User: The target is a thioredoxin-dependent peroxiredoxin from Sphingobium.

Target sequence: MAESLRGLLGELHEERLRTWPPEDLELNIRQRRELVEAFDPSKIKSVGEQLDNFEFVDVKGGRFTLDDVAKGGAAVLIVFRWATCPSCNVALPYYQRNLWPQLREMGVPLVAISQQVPEKLIEIQTSHGLEFTVASDPGNRFSNDLGITFSSNKDVHTWLAVKEFDLPGILGSNSTDLPQTTALVIDQARTIRFIDVQPDWLIRTEAEPIVDSVKALIAGVLA

Starting nanobody, numbered sequentially along the chain: QVKLEESGGGLVQAGGSLRLSCAASERTARLITMAWFRQAPGAEREFVAVIRGIGGSTYYADSVKGRFTISRDNAKVTVYLQMNNLKREDTAVYFCAVTYAFSSSEDEEGYDYWGQGTQVTVSS

The two are predicted to dock like this:
Amino acid sequence: MAESLRGLLGELHEERLRTWPPEDLELNIRQRRELVEAFDPSKIKSVGEQLDNFEFVDVKGGRFTLDDVAKGGAAVLIVFRWATCPSCNVALPYYQRNLWPQLREMGVPLVAISQQVPEKLIEIQTSHGLEFTVASDPGNRFSNDLGITFSSNKDVHTWLAVKEFDLPGILGSNSTDLPQTTALVIDQARTIRFIDVQPDWLIRTEAEPIVDSVKALIAGVLA
Amino acid sequence: QVKLEESGGGLVQAGGSLRLSCAASERTARLITMAWFRQAPGAEREFVAVIRGIGGSTYYADSVKGRFTISRDNAKVTVYLQMNNLKREDTAVYFCAVTYAFSSSEDEEGYDYWGQGTQVTVSS
């Protein structure tokens, strides 16, 4: 039986139901609910829109652009939160097992993108032995243009300080803007062919819809 | 699990030329960045040259710039190192290395898969 990302993140949530202090759990659930309730799809770039040629910083060093990634006809981009995020540490290994092998077979690059500075971000790649590219989106430039960022509220910042959770230090940024987790397929012209934005960070895009979109794009190019 | 097979090493006179090859088991050349490193007896392994999977751009260590050329056959997923005007200090075991990253790292840690190496010996 193929595993599902929803199932894996569901297991993470179930563990928190059993083990977290009620205060922490209530805040987590409320934040995710508020993001879902506030989600406005009209702010997100749509299938058919062309992206600018944004530049990213590879955690292993060097810079590259969307044109570099999409040169062969298609590319898959996964926007995630940061290297120590528990749900990201579930999702990226899931993509290593269930997404990357299929993309590799089709010759399609996979890039996981976070606002976190490269020197901290590399830890998620090394800790899980991720073969696909992990890269930094400096200043959230790409995520902001895509329309997927949200501003954390003051109550969350206060709670993080009480819990001694230094999000600005973790990210390497003082910005209060965070990206919503997103799966994206672009073609050679940087045109969006698939986009799925998940405002609840415990719900993320399954591998199968991404693979299906890539296959459809490649079939259209070859036909 | 990219497998790498280097070939083309051997004994050559100073001032001569040699061409190294490294075939990768990966099916799509543009997914991988391919590099050459070398290790002289008693020394640490050092960067020689890299060709990026995306764009095919190249970068060289200063010690070999102008004498060595890295190139790639995309259909065979094979990287080459053309070494001209060889000097005694070029004597080393040459290693092919690859990564799925789009980086052109000069550090060994930037590469995930390594060949067994091929010996190049430059005689006076």
């Amino acid at each position: 039986m193929a595993e599902s990302l929803r199932g894996l993140l569901g297991e993470l949530h179930e563990e928190r139901l059993r083990t977290w202090p009620p205060e922490d759990l209530e805040l987590n659930i409320r934040q995710r609910r508020e993001l879902v309730e506030a989600f406005d799809p009209s702010k997100i770039k749509s299938v058919g829109e062309q992206l600018d040629n944004f530049e990213f910083v590879d955690v292993k060093g060097g810079r590259f652009t969307l044109d570099d990634v999409a040169k062969g006809g298609a590319a898959v981009l996964i926007v995630f939160r940061w290297a120590t995020c528990p749900s990201c540490n579930v999702a990226l290994p899931y993509y290593q097992r269930n997404l990357w092998p299929q993309l590799r077979e089709m010759g399609v690059p996979l890039v996981a993108i976070s606002q976190q500075v490269p020197e901290k971000l590399i830890e998620i790649q090394t800790s899980h032995g991720l073969e696909f590219t992990v890269a930094s989106d400096p200043g959230n430039r790409f995520s902001n243009d895509l329309g997927i960022t949200f501003s954390s509220n003051k109550d969350v910042h206060t709670w993080l300080a009480v819990k001694e959770f230094d999000l600005p230090g973790i990210l390497g940024s003082n910005s209060t803007d965070l990206p919503q987790t997103t799966a994206l397929v672009i073609d050679q012209a940087r045109t969006i062919r698939f986009i799925d934005v998940q405002p609840d960070w415990l719900i993320r895009t399954e591998a199968e819809p991404i693979v299906d979109s890539v296959k459809a794009l490649i079939a259209g190019v070859l036909a | 699990q990219v497998k790498l097979e280097e070939s083309g090493g051997g004994l050559v006179q100073a001032g001569g030329s040699l061409r190294l090859s490294c075939a990768a088991s990966e099916r799509t050349a543009r997914l991988i960045t391919m590099a050459w490193f070398r290790q002289a007896p008693g020394a640490e392994r050092e960067f020689v040259a890299v060709i990026r999977g995306i764009g095919g751009s190249t970068y060289y260590a200063d010690s070999v710039k102008g004498r060595f050329t890295i190139s790639r056959d995309n259909a065979k997923v094979t990287v080459y190192l053309q070494m001209n005007n060889l000097k005694r200090e070029d004597t080393a075991v040459y290693f092919c290395a690859v990564t799925y990253a789009f980086s052109s790292s000069e550090d060994e840690e930037g590469y995930d898969y390594w060949g067994q190496g091929t010996q190049v010996t430059v005689s006076s």

Reply: All structures and outcomes here are computed predictions, and none has been confirmed by experiment.

User: What does T99I do in the nanobody's CDR3?

Reply: The modelled interaction gets much weaker. In the starting design, our reference, T99 hydrogen bonds to target K60. Isoleucine keeps the branched shape but lacks the hydroxyl, and the variant cannot be placed reliably on the target. That suggests the lysine needs a polar partner here.

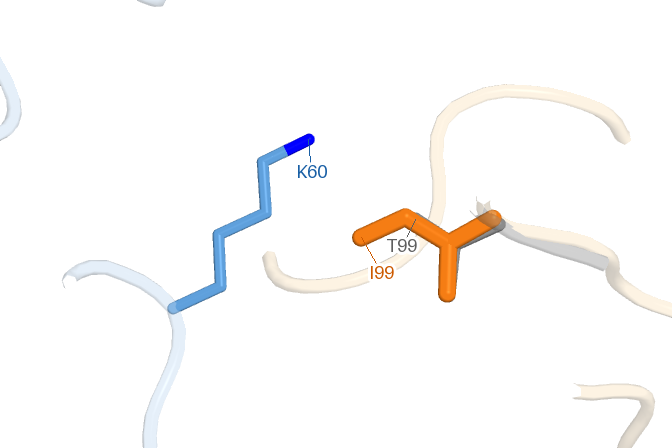
T99I beside target K60, with the old side chain gray, the new one orange and target residues blue. Dashes in these pictures mark polar contacts in a single prediction; the description keeps to bonds found in a majority of the models.

User: What about L31K in CDR1?

Reply: It weakens the modelled interaction sharply, so the reference stays. L31 rests against target R104, G107 and P109, whereas the lysine variant has no dependable position. Leucine probably suits the nonpolar surface of the proline and the arginine's stem, while lysine would bring a positive charge close to another.

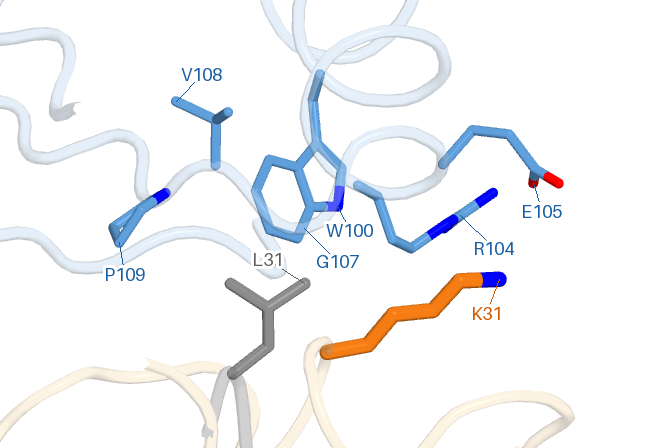
L31K with target W100, R104, E105, G107, V108 and P109.

User: And G55S in CDR2?

Reply: The modelled interaction is essentially unchanged, and the mutation is not kept. Glycine and serine both just graze target K71, so this position seems to lie at the rim, where a small side chain makes little difference.

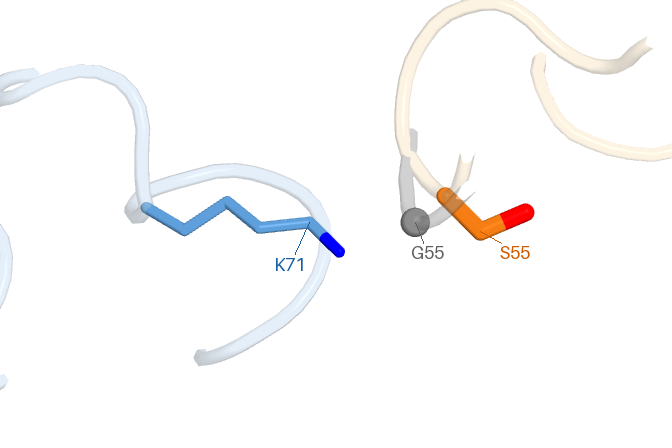
G55S next to target K71.

User: Back in CDR3, how does S103A fare?

Reply: Predicted binding holds about level, leaving the reference as it is. S103 lies against target D58, and alanine lies against target G62 instead. In this design the serine's hydroxyl appears dispensable.

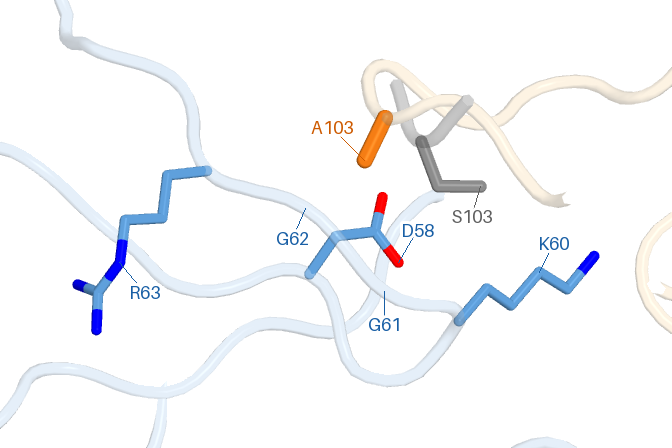
S103A with target D58, K60, G61, G62 and R63.

User: What happens with S104D?

Reply: The modelled interaction gets stronger, and this variant becomes the reference. Serine brushes target G61, and aspartate brushes G61 and G62, which explains little by itself. Elsewhere, though, binder R52 in CDR2 gains a hydrogen bond to the backbone of target R63, and binder S103 now hydrogen bonds to the target backbone at K60 and G61. The aspartate may help indirectly, by changing how the loops settle.

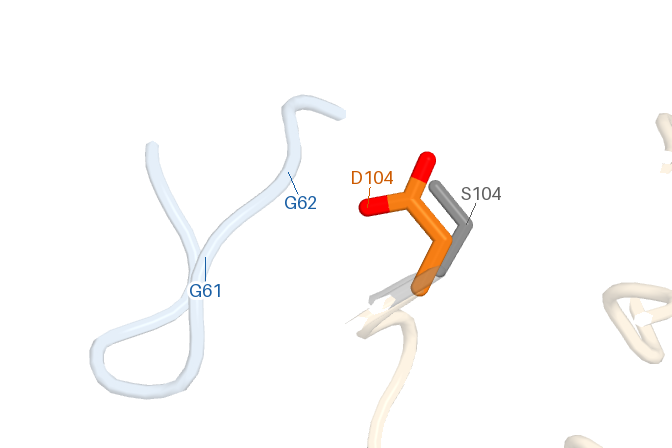
S104D near target G61 and G62.

User: With D104 in place, what does F102I do?

Reply: It makes the modelled interaction weaker and is set aside. The F102 ring sits among target F64, V69, P109 and T133, while its backbone hydrogen bonds to target D58. The isoleucine variant's placement is too uncertain to read contacts from. Isoleucine is also hydrophobic, but it may be too small to cover this largely nonpolar patch.

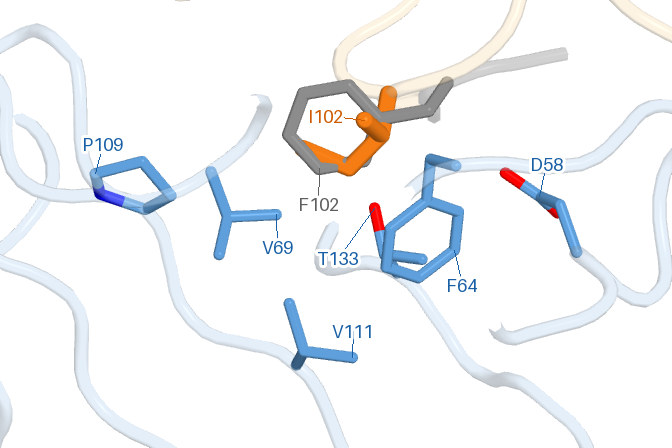
F102I with target D58, F64, V69, P109, V111 and T133.

User: How about Y100W on the binder?

Reply: A large drop in the modelled interaction follows, so tyrosine stays. Binder Y100 nestles against the target's W100, R104 and E131, and its backbone hydrogen bonds to target T133. With tryptophan, no trustworthy arrangement emerges. The larger ring may not fit, or the tyrosine hydroxyl may be missed beside the charged residues.

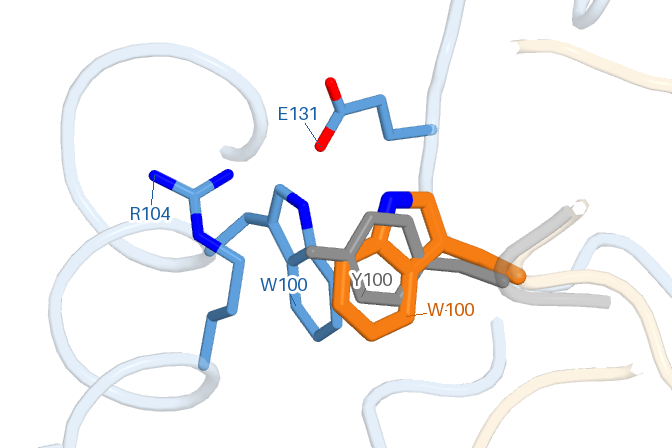
Binder Y100W, laid onto the earlier design's pose, with target W100, R104 and E131.

User: What comes of S105H, further along CDR3?

Reply: The modelled interaction weakens, and the reference is retained. Binder S105 only skims target K60, yet the histidine variant cannot be positioned with confidence. So light a contact does not explain the loss, though a bulkier residue might crowd the lysine or disturb the loop.

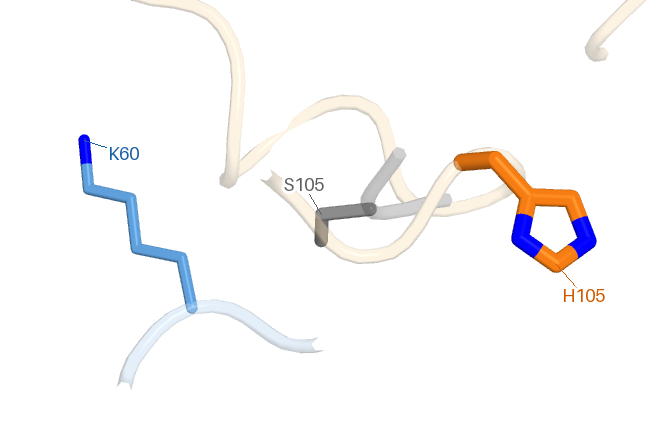
Binder S105H beside target K60.

User: Returning to position 103, what about S103T?

Reply: This strengthens the modelled interaction, and T103 joins D104 in the reference. Like the serine it replaces, threonine hydrogen bonds to the backbone of target K60 and G61 and leans on K60. The contacts therefore do not account for the gain, but the added methyl may steady the loop while preserving the hydroxyl. Alanine was tried before these bonds formed, so its neutral result says little about them.

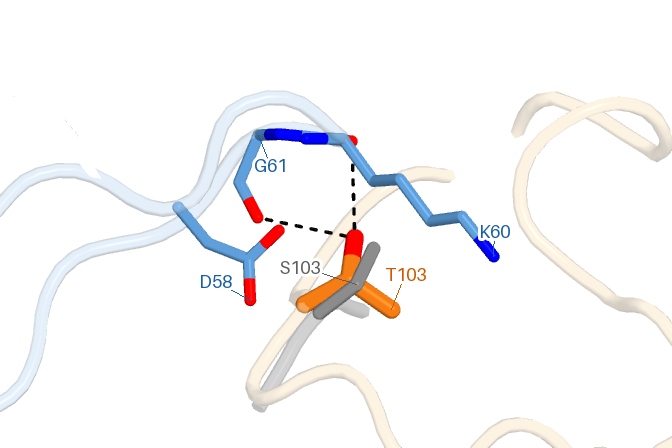
S103T with target D58, K60 and G61.

User: What does F102I do now that T103 is present?

Reply: The modelled interaction becomes far weaker, and F102 is retained. Isoleucine still reaches target F64, V69 and T133, but loses P109 and the backbone hydrogen bond to D58. Other binder residues suffer too: Y100 loses its backbone bond to target T133, I54 leaves F64, and T103 stops leaning on K60. A new hydrogen bond from binder R30 to the backbone of target G107 evidently does not compensate.

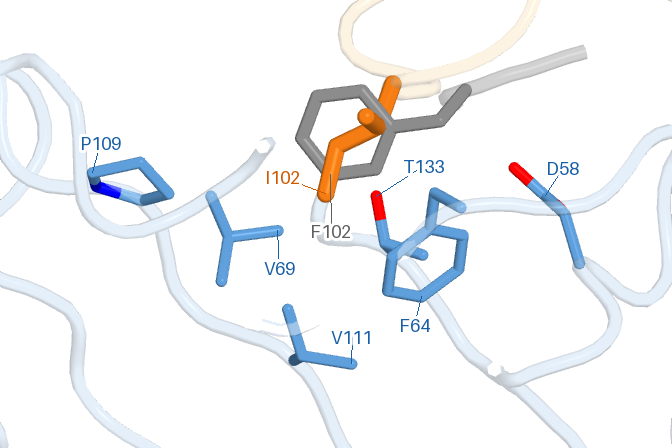
F102I in the T103 design, with target D58, F64, V69, P109, V111 and T133.

User: And A101S?

Reply: The modelled interaction comes out stronger, so S101 is carried forward. Alanine sits against target K60, while serine makes only glancing contact with D58, K60 and T133. Meanwhile, binder R30 gains a hydrogen bond to the backbone of target G107 and a contact with P109, and binder I54 loses touch with target F64. Serine may suit its polar surroundings or shift the binder favorably, but it forms no clear bond of its own.

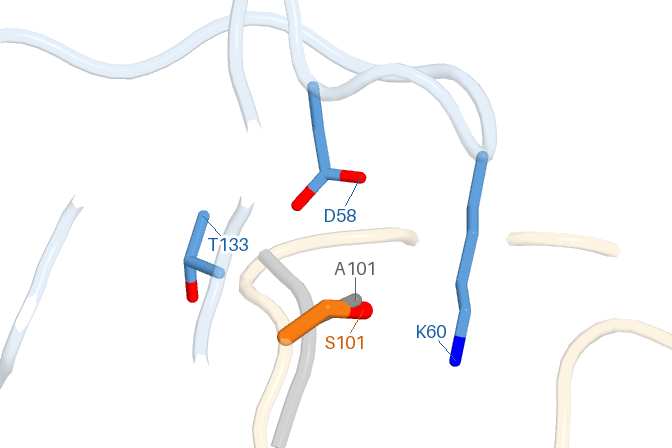
A101S with target D58, K60 and T133.

User: How does F102I behave next to S101?

Reply: It leaves the modelled interaction much weaker, and the reference stands. This time the backbone at 102 keeps its hydrogen bond to target D58 and adds one to T133, and the side chain still meets F64, V69 and T133. Contact with target P109 is again missing, as is binder T103's close contact with target K60. Since the D58 bond survives, the ring's size and shape look like the more important loss.

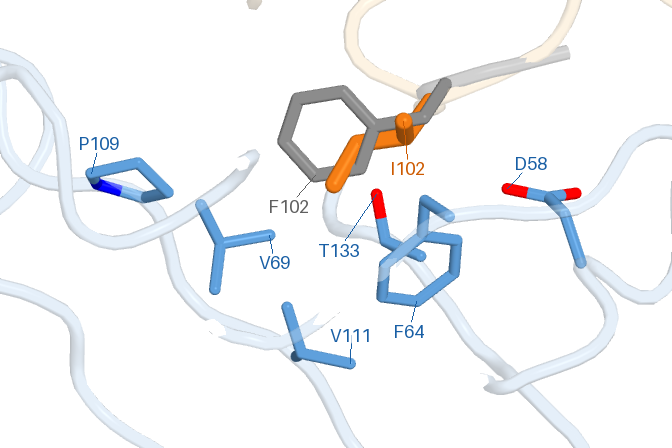
F102I in the S101 design, with target D58, F64, V69, P109, V111 and T133.

User: What about F102V?

Reply: With valine the modelled interaction is also far weaker, so phenylalanine remains. Valine touches target F64, V69 and T133 but misses P109, and its backbone bonds to T133 instead of D58. Binder T103 shifts from target K60 toward D58, G62 and F64, and binder R52 loses its bond to the backbone of target R63. Both branched replacements seem too short to span the patch and hold the neighboring loop in place.

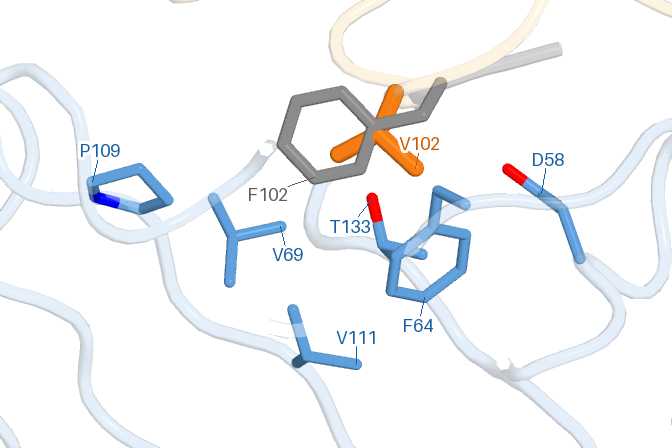
F102V with target D58, F64, V69, P109, V111 and T133.

User: What is the effect of G110A in CDR3?

Reply: The modelled interaction grows stronger, making this the new reference. G110 hydrogen bonds to target K60 through its backbone. Alanine keeps that bond and also rests against the lysine, although binder R30 loses its contact with target P109. The methyl probably adds a snug contact, and it may also stiffen the loop.

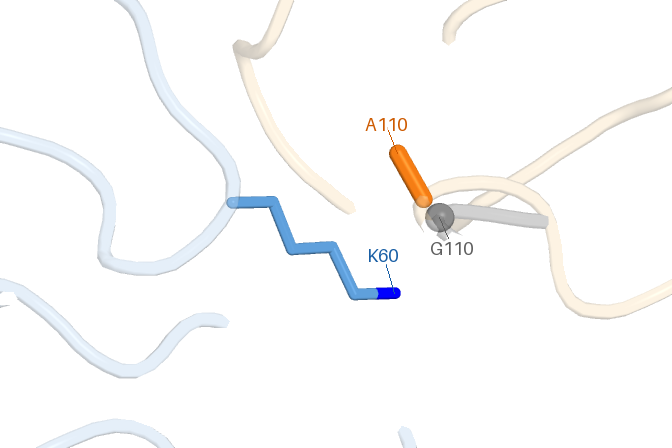
G110A beside target K60.

User: Which design is best overall?

Reply: The one combining A101S, S103T, S104D and G110A. Its predicted binding is far stronger than the starting design's, and its interface is modelled with confidence.

Final sequence: QVKLEESGGGLVQAGGSLRLSCAASERTARLITMAWFRQAPGAEREFVAVIRGIGGSTYYADSVKGRFTISRDNAKVTVYLQMNNLKREDTAVYFCAVTYSFTDSEDEEAYDYWGQGTQVTVSS

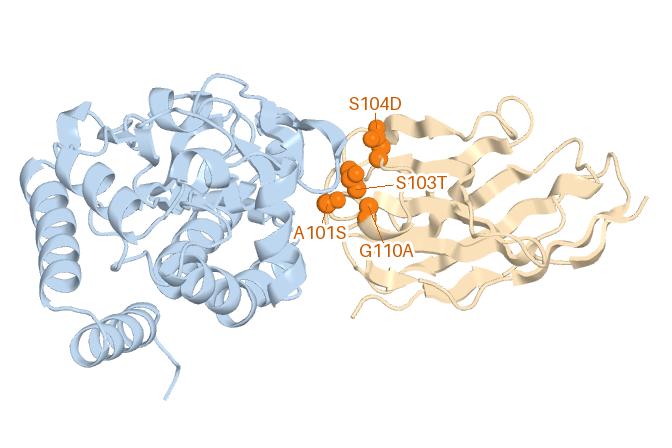
The whole final complex, with the target pale blue, the binder pale orange and the side chains that differ from the start as orange spheres.

User: What does this target want from a binder?

Reply: The predictions favor phenylalanine at binder position 102, spanning target F64, V69, P109 and T133, and tyrosine at 100, against target W100, R104 and E131. They also favor leucine at 31, over target R104, G107 and P109.

Target K60 is the polar hub. Binder T99 hydrogen bonds to it, D112 forms a salt bridge with it, T103 bonds to its backbone, and A110 adds a backbone bond and close contact. Serine at 101 and aspartate at 104 are favored too, perhaps indirectly. Binder R27, R52 and Y113 make polar links to target E105, R63 and E131 respectively, though none is tested by mutation.

The changes to avoid are shorter branched side chains at 102, tryptophan at 100, lysine at 31, isoleucine at 99 and histidine at 105. The predicted gains come from modest changes in CDR3 that leave the aromatic residues and the bonds to target K60 intact.